The target is an AraC-family transcriptional regulator from Prevotellaceae, possibly a single domain of it.

Target sequence: MTHSTEKGIKKSSGIQISPKQVEILGQKILQQISVNRKFKDRNYSAKQLAQDLGTNTRYISLVIRRKFESNYTSFINKHRIQEALALLSDKNLDNLTVADIAEAVGFSTRQAFYVSFNKITGMSPKEYRESLVVKNH

Starting minibinder: MTLIEYYLKLQFSFFLKLEAHERARRAAGSSRKARERSRATLRFIARRFRRELRRFRAAARAAQ

This is the structural model for those sequences.
Amino acid sequence: MTHSTEKGIKKSSGIQISPKQVEILGQKILQQISVNRKFKDRNYSAKQLAQDLGTNTRYISLVIRRKFESNYTSFINKHRIQEALALLSDKNLDNLTVADIAEAVGFSTRQAFYVSFNKITGMSPKEYRESLVVKNH
Amino acid sequence: MTLIEYYLKLQFSFFLKLEAHERARRAAGSSRKARERSRATLRFIARRFRRELRRFRAAARAAQ
Repeated sequence: MTHSTEKGIKKSSGIQISPKQVEILGQKILQQISVNRKFKDRNYSAKQLAQDLGTNTRYISLVIRRKFESNYTSFINKHRIQEALALLSDKNLDNLTVADIAEAVGFSTRQAFYVSFNKITGMSPKEYRESLVVKNH
Repeated sequence: MTLIEYYLKLQFSFFLKLEAHERARRAAGSSRKARERSRATLRFIARRFRRELRRFRAAARAAQ
């Protein structure tokens, strides 16, 4: 019995989405993550995003890969780090700890924030903040 | 073009800049000079995005 042939074809070729559908869904994904600021919600999952957009997680994953060349976790974390860079740069927020910023941008733990921040920027949040102080002179 | 469409284009542009920065950093060596250039590039990207975001927020408030 060749279950693998039908399962393989159904798994791989069963998802069909046009370039226009990729563009439309990609814009809706960005609207939810960026405009509606869902990146700040530590519990905002690909399943919740799919539910909010009236689709499924397979289509979400496909669109994120094709349009943004990414995956859900990397995609949402880049938006969180983008906000964190802004918060770390704000002198009016010098009283916020790195842990405060991690929570504010939607990370569940400081460790997840440090790992993601280093992966994306190549430095720690502390190093980044310190580099701004020296650079102002 | 609506304010929302403009904001989405701004966000996508910044996302692409962060992706390009990450790739360039990984391709560069770990020398002191390479790290210093990478950090300067990141600061430039972040500062420009913060400025554009401030402009967008000001425009959005004025439209109310």

All structures and changes in binding described here are computer predictions, not laboratory measurements.

The first trial, F14→Y, comes out behind in the prediction, so the starting design remains the baseline, the best design so far. F14, on the binder's first helix, rests against target Q82. Tyrosine adds only a hydroxyl, yet the binder can no longer be placed reliably, which suggests that a polar tip fits poorly here.

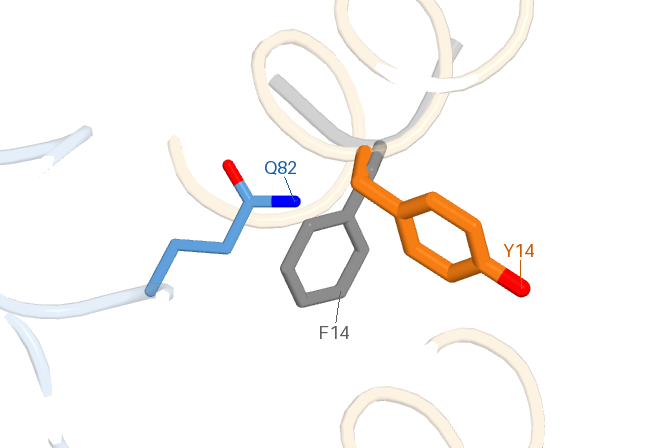
F14→Y beside target Q82, with the old side chain in gray, the new one in orange and the target in blue. In every panel, a dashed line is a polar contact in that particular model; the text goes by what most predictions agree on, which may be fewer bonds.

With F12→I, also on the first helix, the design comes out about level with the baseline. F12 has no consistent partner, whereas isoleucine lies against target L30 and F68. These hydrophobic contacts are chemically sensible, but they bring no predicted gain, and the substitution is dropped.

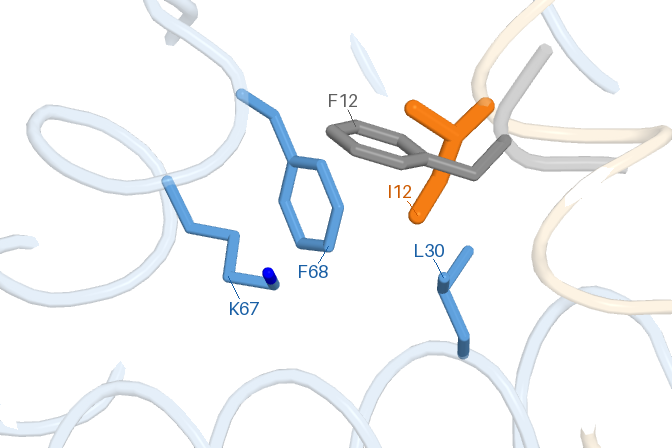
F12→I with target L30, K67 and F68.

L18→E comes out far behind. L18, on the first helix, makes no persistent contact in the baseline, yet the glutamate variant has no dependable position on the target. The contacts do not explain the loss, though the site may need a nonpolar side chain.

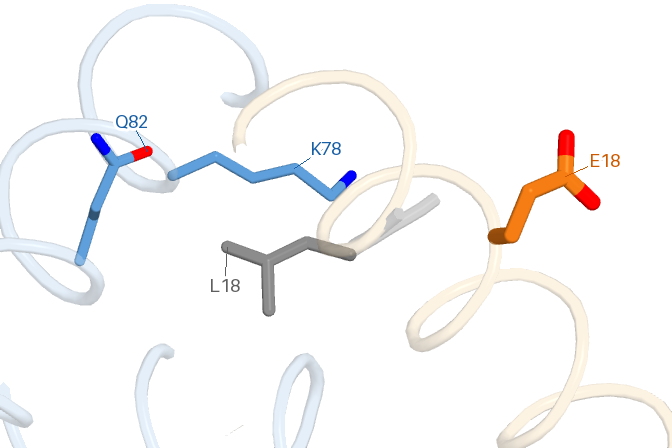
L18→E overlaid on the baseline, near target K78 and Q82.

I4→M/R43→Y leaves the prediction essentially unchanged and is not kept. On the first helix, methionine reaches target Q27 and L30, where I4 has no regular contact. On the second, tyrosine keeps R43's contact with target L132, adds target S89 and removes a positive charge near target K135. Binder R35 also gains a salt bridge to target E127. Extra contacts need not mean better predicted binding.

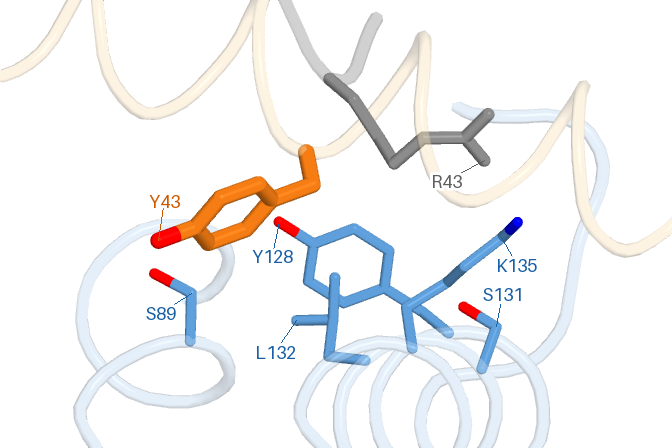
R43→Y among target S89, Y128, S131, L132 and K135.

The pair L18→R/R39→Q falls far behind the baseline. R39, on the second helix, normally leans on target M123, but the variant's placement is too uncertain to show new contacts. Either substitution could be responsible, although a charge replacing binder L18 echoes the glutamate trial.

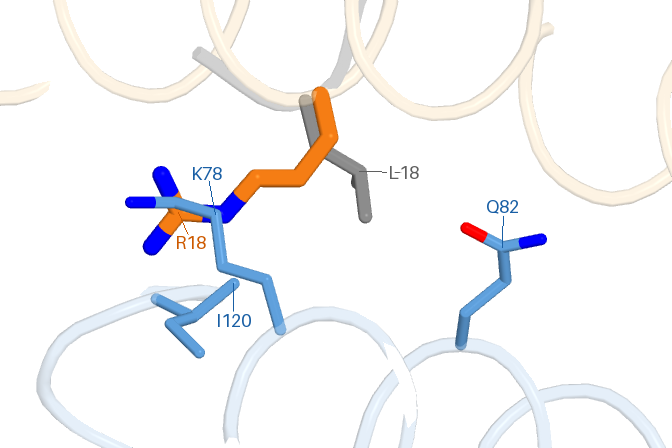
L18→R overlaid on the baseline, with target K78, Q82 and I120.

For Y7→F/L18→G, the prediction is again far behind, with no trustworthy arrangement of the complex. Y7, on the first helix, only grazes target S34, and phenylalanine keeps its ring. Glycine removes the leucine side chain altogether and tends to destabilize helices, making it the likelier cause, though the two are not tested separately.

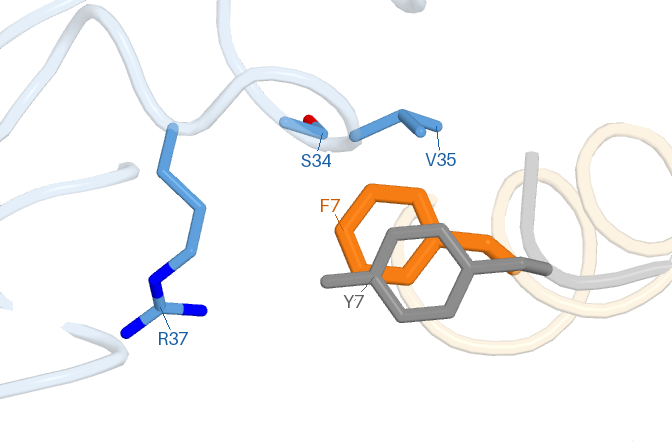
Y7→F overlaid on the baseline, beside target S34, V35 and R37.

F12→L/F14→N/R26→D, all on the first helix, comes out far behind. Of the original residues, only F14 has a stable partner, target Q82, and the variant cannot be positioned with confidence. Trading that ring for a small polar amide may be costly, in keeping with F14→Y, but the other substitutions could contribute.

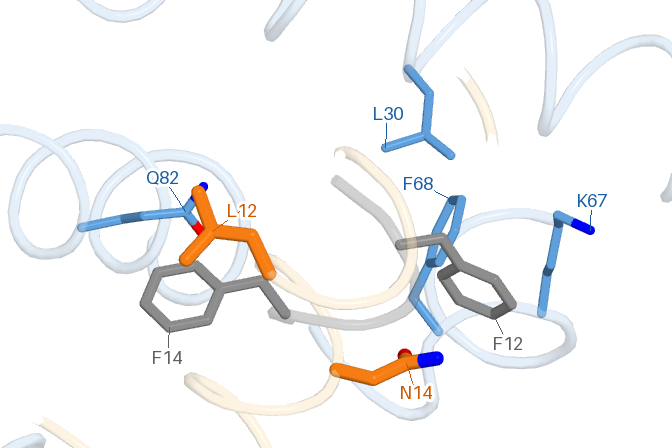
F12→L/F14→N overlaid on the baseline, with target L30, K67, F68 and Q82.

The prediction puts Q11→L/R43→H behind the baseline. Q11, on the first helix, hydrogen-bonds to target Q82, which a leucine side chain cannot do. Histidine shortens the residue that meets target L132 and largely removes its charge near target K135. The lost hydrogen bond is a plausible cause, but it is not isolated, and the variant's contacts are uncertain.

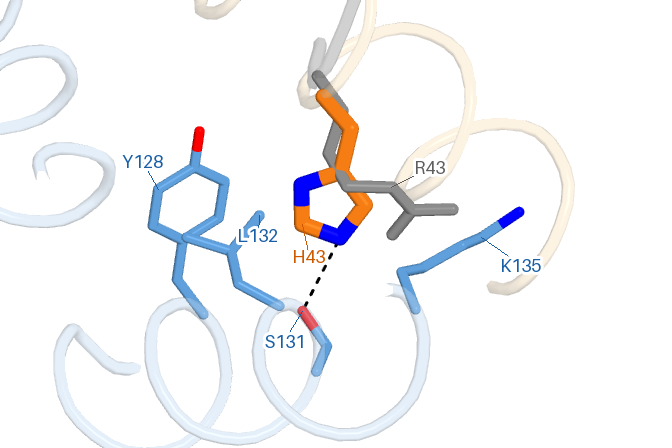
R43→H with target Y128, S131, L132 and K135.

L8→A comes out behind as well. This first-helix leucine shows no lasting contact in the baseline, yet trimming it to a methyl group leaves the binder's position in doubt. Its hydrophobic bulk may matter in a way the baseline contacts do not reveal.

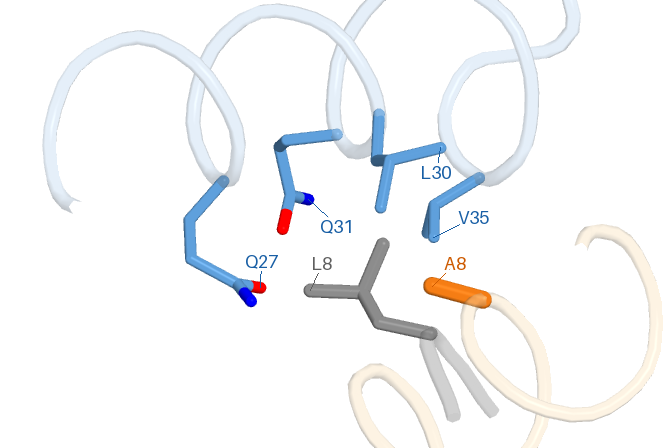
L8→A near target Q27, L30, Q31 and V35.

I4→D/R55→E roughly ties with the baseline and is set aside. Aspartate gains a contact with target V35, while position 55, on the second helix, engages the target neither before nor after. The binder shifts: its F15 gains a backbone hydrogen bond with target Q82, and its L18 meets target Q82 and L85. Binder R57 moves away from the like charge of target R37, but binder R43 and F49 lose target L132 and Q82, respectively. The gains and losses may cancel.

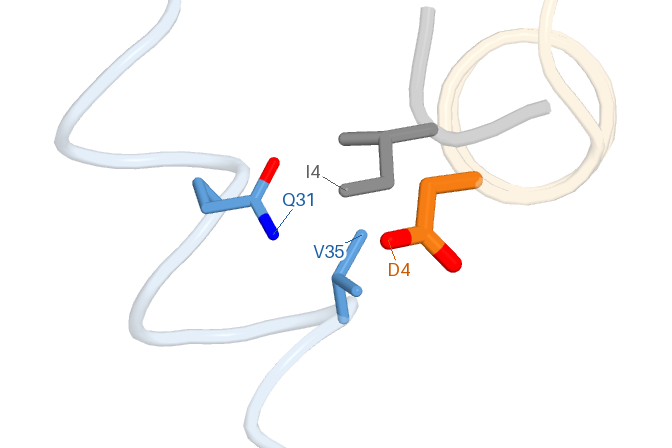
I4→D beside target Q31 and V35.

F12→Y comes out ahead in the prediction and becomes the baseline. Where phenylalanine has no consistent contact, tyrosine lies against target K67 and F68 and hydrogen-bonds to the backbone of K67. Isoleucine also reaches target F68 without benefit, so the advantage probably comes from a ring whose hydroxyl can anchor it.

Before that substitution enters the design, however, one other is tried on the starting sequence: L18→K, which comes out far behind. Leucine has no fixed partner there, and the lysine variant has no reliable placement. Since either charge alone is damaging at this position, a need for hydrophobic character is the simplest inference.

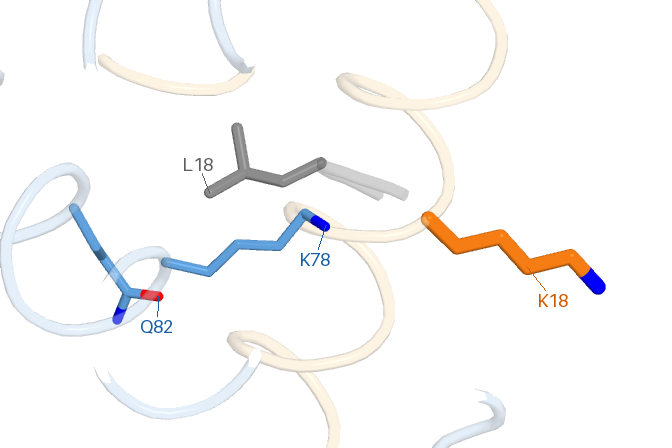
L18→K overlaid on the starting design, near target K78 and Q82.

F12→Y, which follows it and comes out ahead, is therefore the substitution carried forward. It adds the same hydroxyl as F14→Y with the opposite result, suggesting that a polar group pays when it finds a partner.

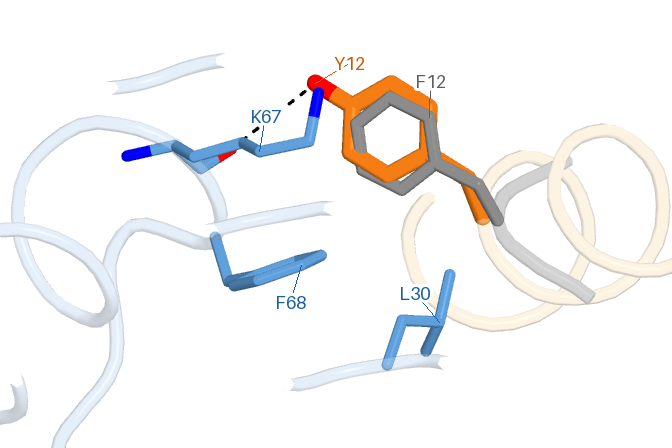
F12→Y with target L30, K67 and F68.

On this baseline, R25→E/S38→A comes out far ahead, and both substitutions are kept. Glutamate, on the first helix, retains arginine's packing against target T121 and G122 but loses its hydrogen bond to the backbone of target K119. On the second helix, alanine gives up serine's faint touch on target T121. Elsewhere, binder E22 meets target I120, binder R39 hydrogen-bonds to the backbone of target G122, and binder R43 reaches target S131. Alanine may stabilize its helix, but neither substitution can be credited alone.

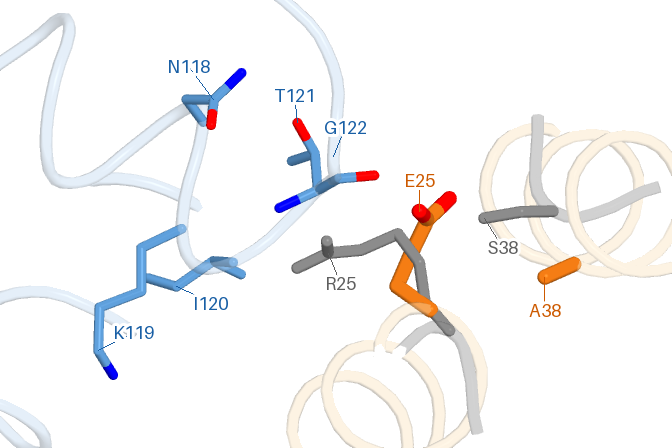
R25→E/S38→A beside target N118 through G122.

F15→W/E25→R lands behind the baseline and is discarded. F15, on the first helix, nestles among target F68, F75, K78 and H79, and the larger tryptophan keeps only K78. Arginine hydrogen-bonds to the backbone of target G122 but loses target T121. The binder shifts, its Y7 leaving target S34 and V35 and its L8 leaving target L30. Tryptophan may be too bulky for the pocket.

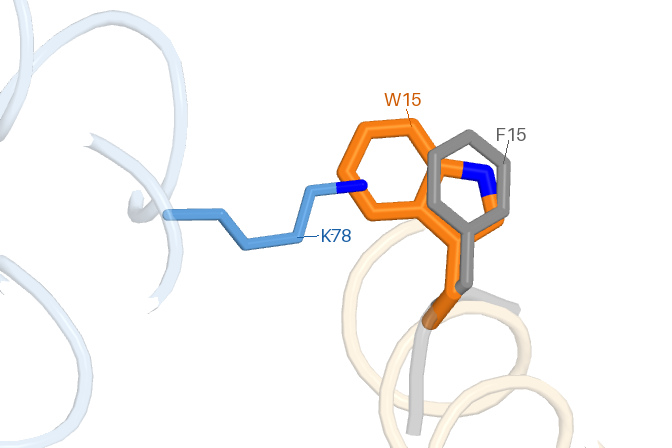
F15→W and target K78, with the old binder overlaid on the new placement.

E25→R/F49→Y/E52→D comes out ahead, giving a new baseline. Arginine regains its hydrogen bond to the backbone of target K119 while keeping target T121 and G122. On the second helix, tyrosine only brushes target Q82, against which F49 packs, and position 52 still has no regular partner. Binder F14 gains target L85, binder L18 gains target I120, and binder F15 forms a backbone hydrogen bond with target Q82, although the recently gained contacts of binder E22 and R39 disappear. Credit cannot be divided, but glutamate at 25 is evidently dispensable.

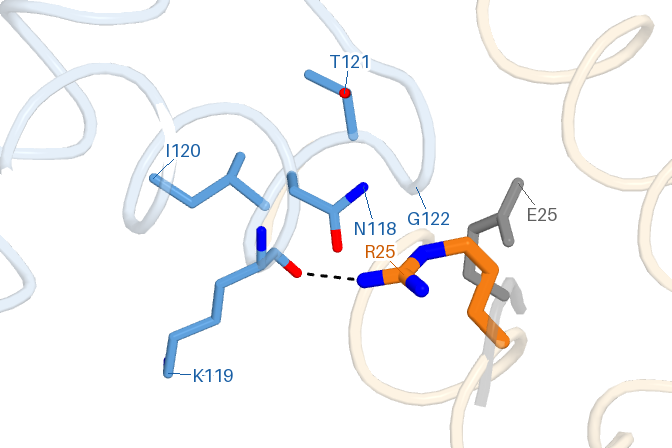
E25→R beside target N118 through G122.

Alone, F15→W comes out far behind in the prediction. Tryptophan loses target F68, F75 and H79 and the backbone hydrogen bond with target Q82. The binder sits differently, with the new ring against target K78, Q82 and I120. This isolates the substitution and supports the inference that the pocket suits the smaller ring.

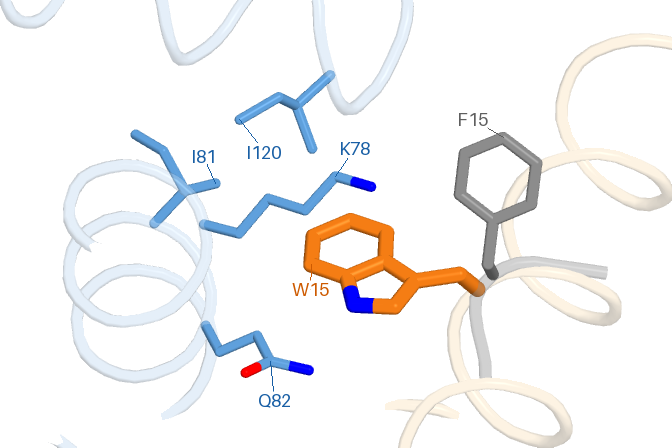
F15→W with target K78, I81, Q82 and I120, the old binder overlaid on the new placement.

The best design overall carries F12→Y/S38→A/F49→Y/E52→D, with R25 restored. It comes out far ahead of the start, and its interface is confidently predicted.

Final sequence: MTLIEYYLKLQYSFFLKLEAHERARRAAGSSRKARERARATLRFIARRYRRDLRRFRAAARAAQ

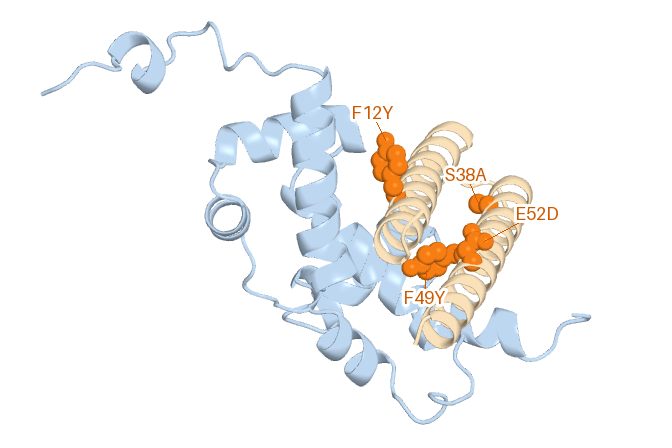
The final complex, with the target pale blue, the binder pale orange and side chains that differ from the start as orange spheres.

Against this target, the predictions favor a largely hydrophobic face on the binder's first helix. Binder F15 fills the pocket formed by target F68, F75, K78 and H79. Binder L18 lies against target K78, Q82, L85 and I120, binder F14 against target Q82 and L85, and binder L8 against target L30, Q31 and V35.

Around that face, they favor polar groups with partners. Binder Y12 and R25 hydrogen-bond to the target backbone at K67 and K119, and binder Q11 bonds to target Q82. Though never varied, binder E19 and E22 form salt bridges with target K78. The second helix adds L42 and A46 against target Y128 and pairs R39 with target E127, while its A38, Y49 and D52 are supported only in combinations. The predictions disfavor a charge at binder position 18, tryptophan at 15, tyrosine at 14 and alanine at 8, and probably also glycine at 18 and asparagine at 14.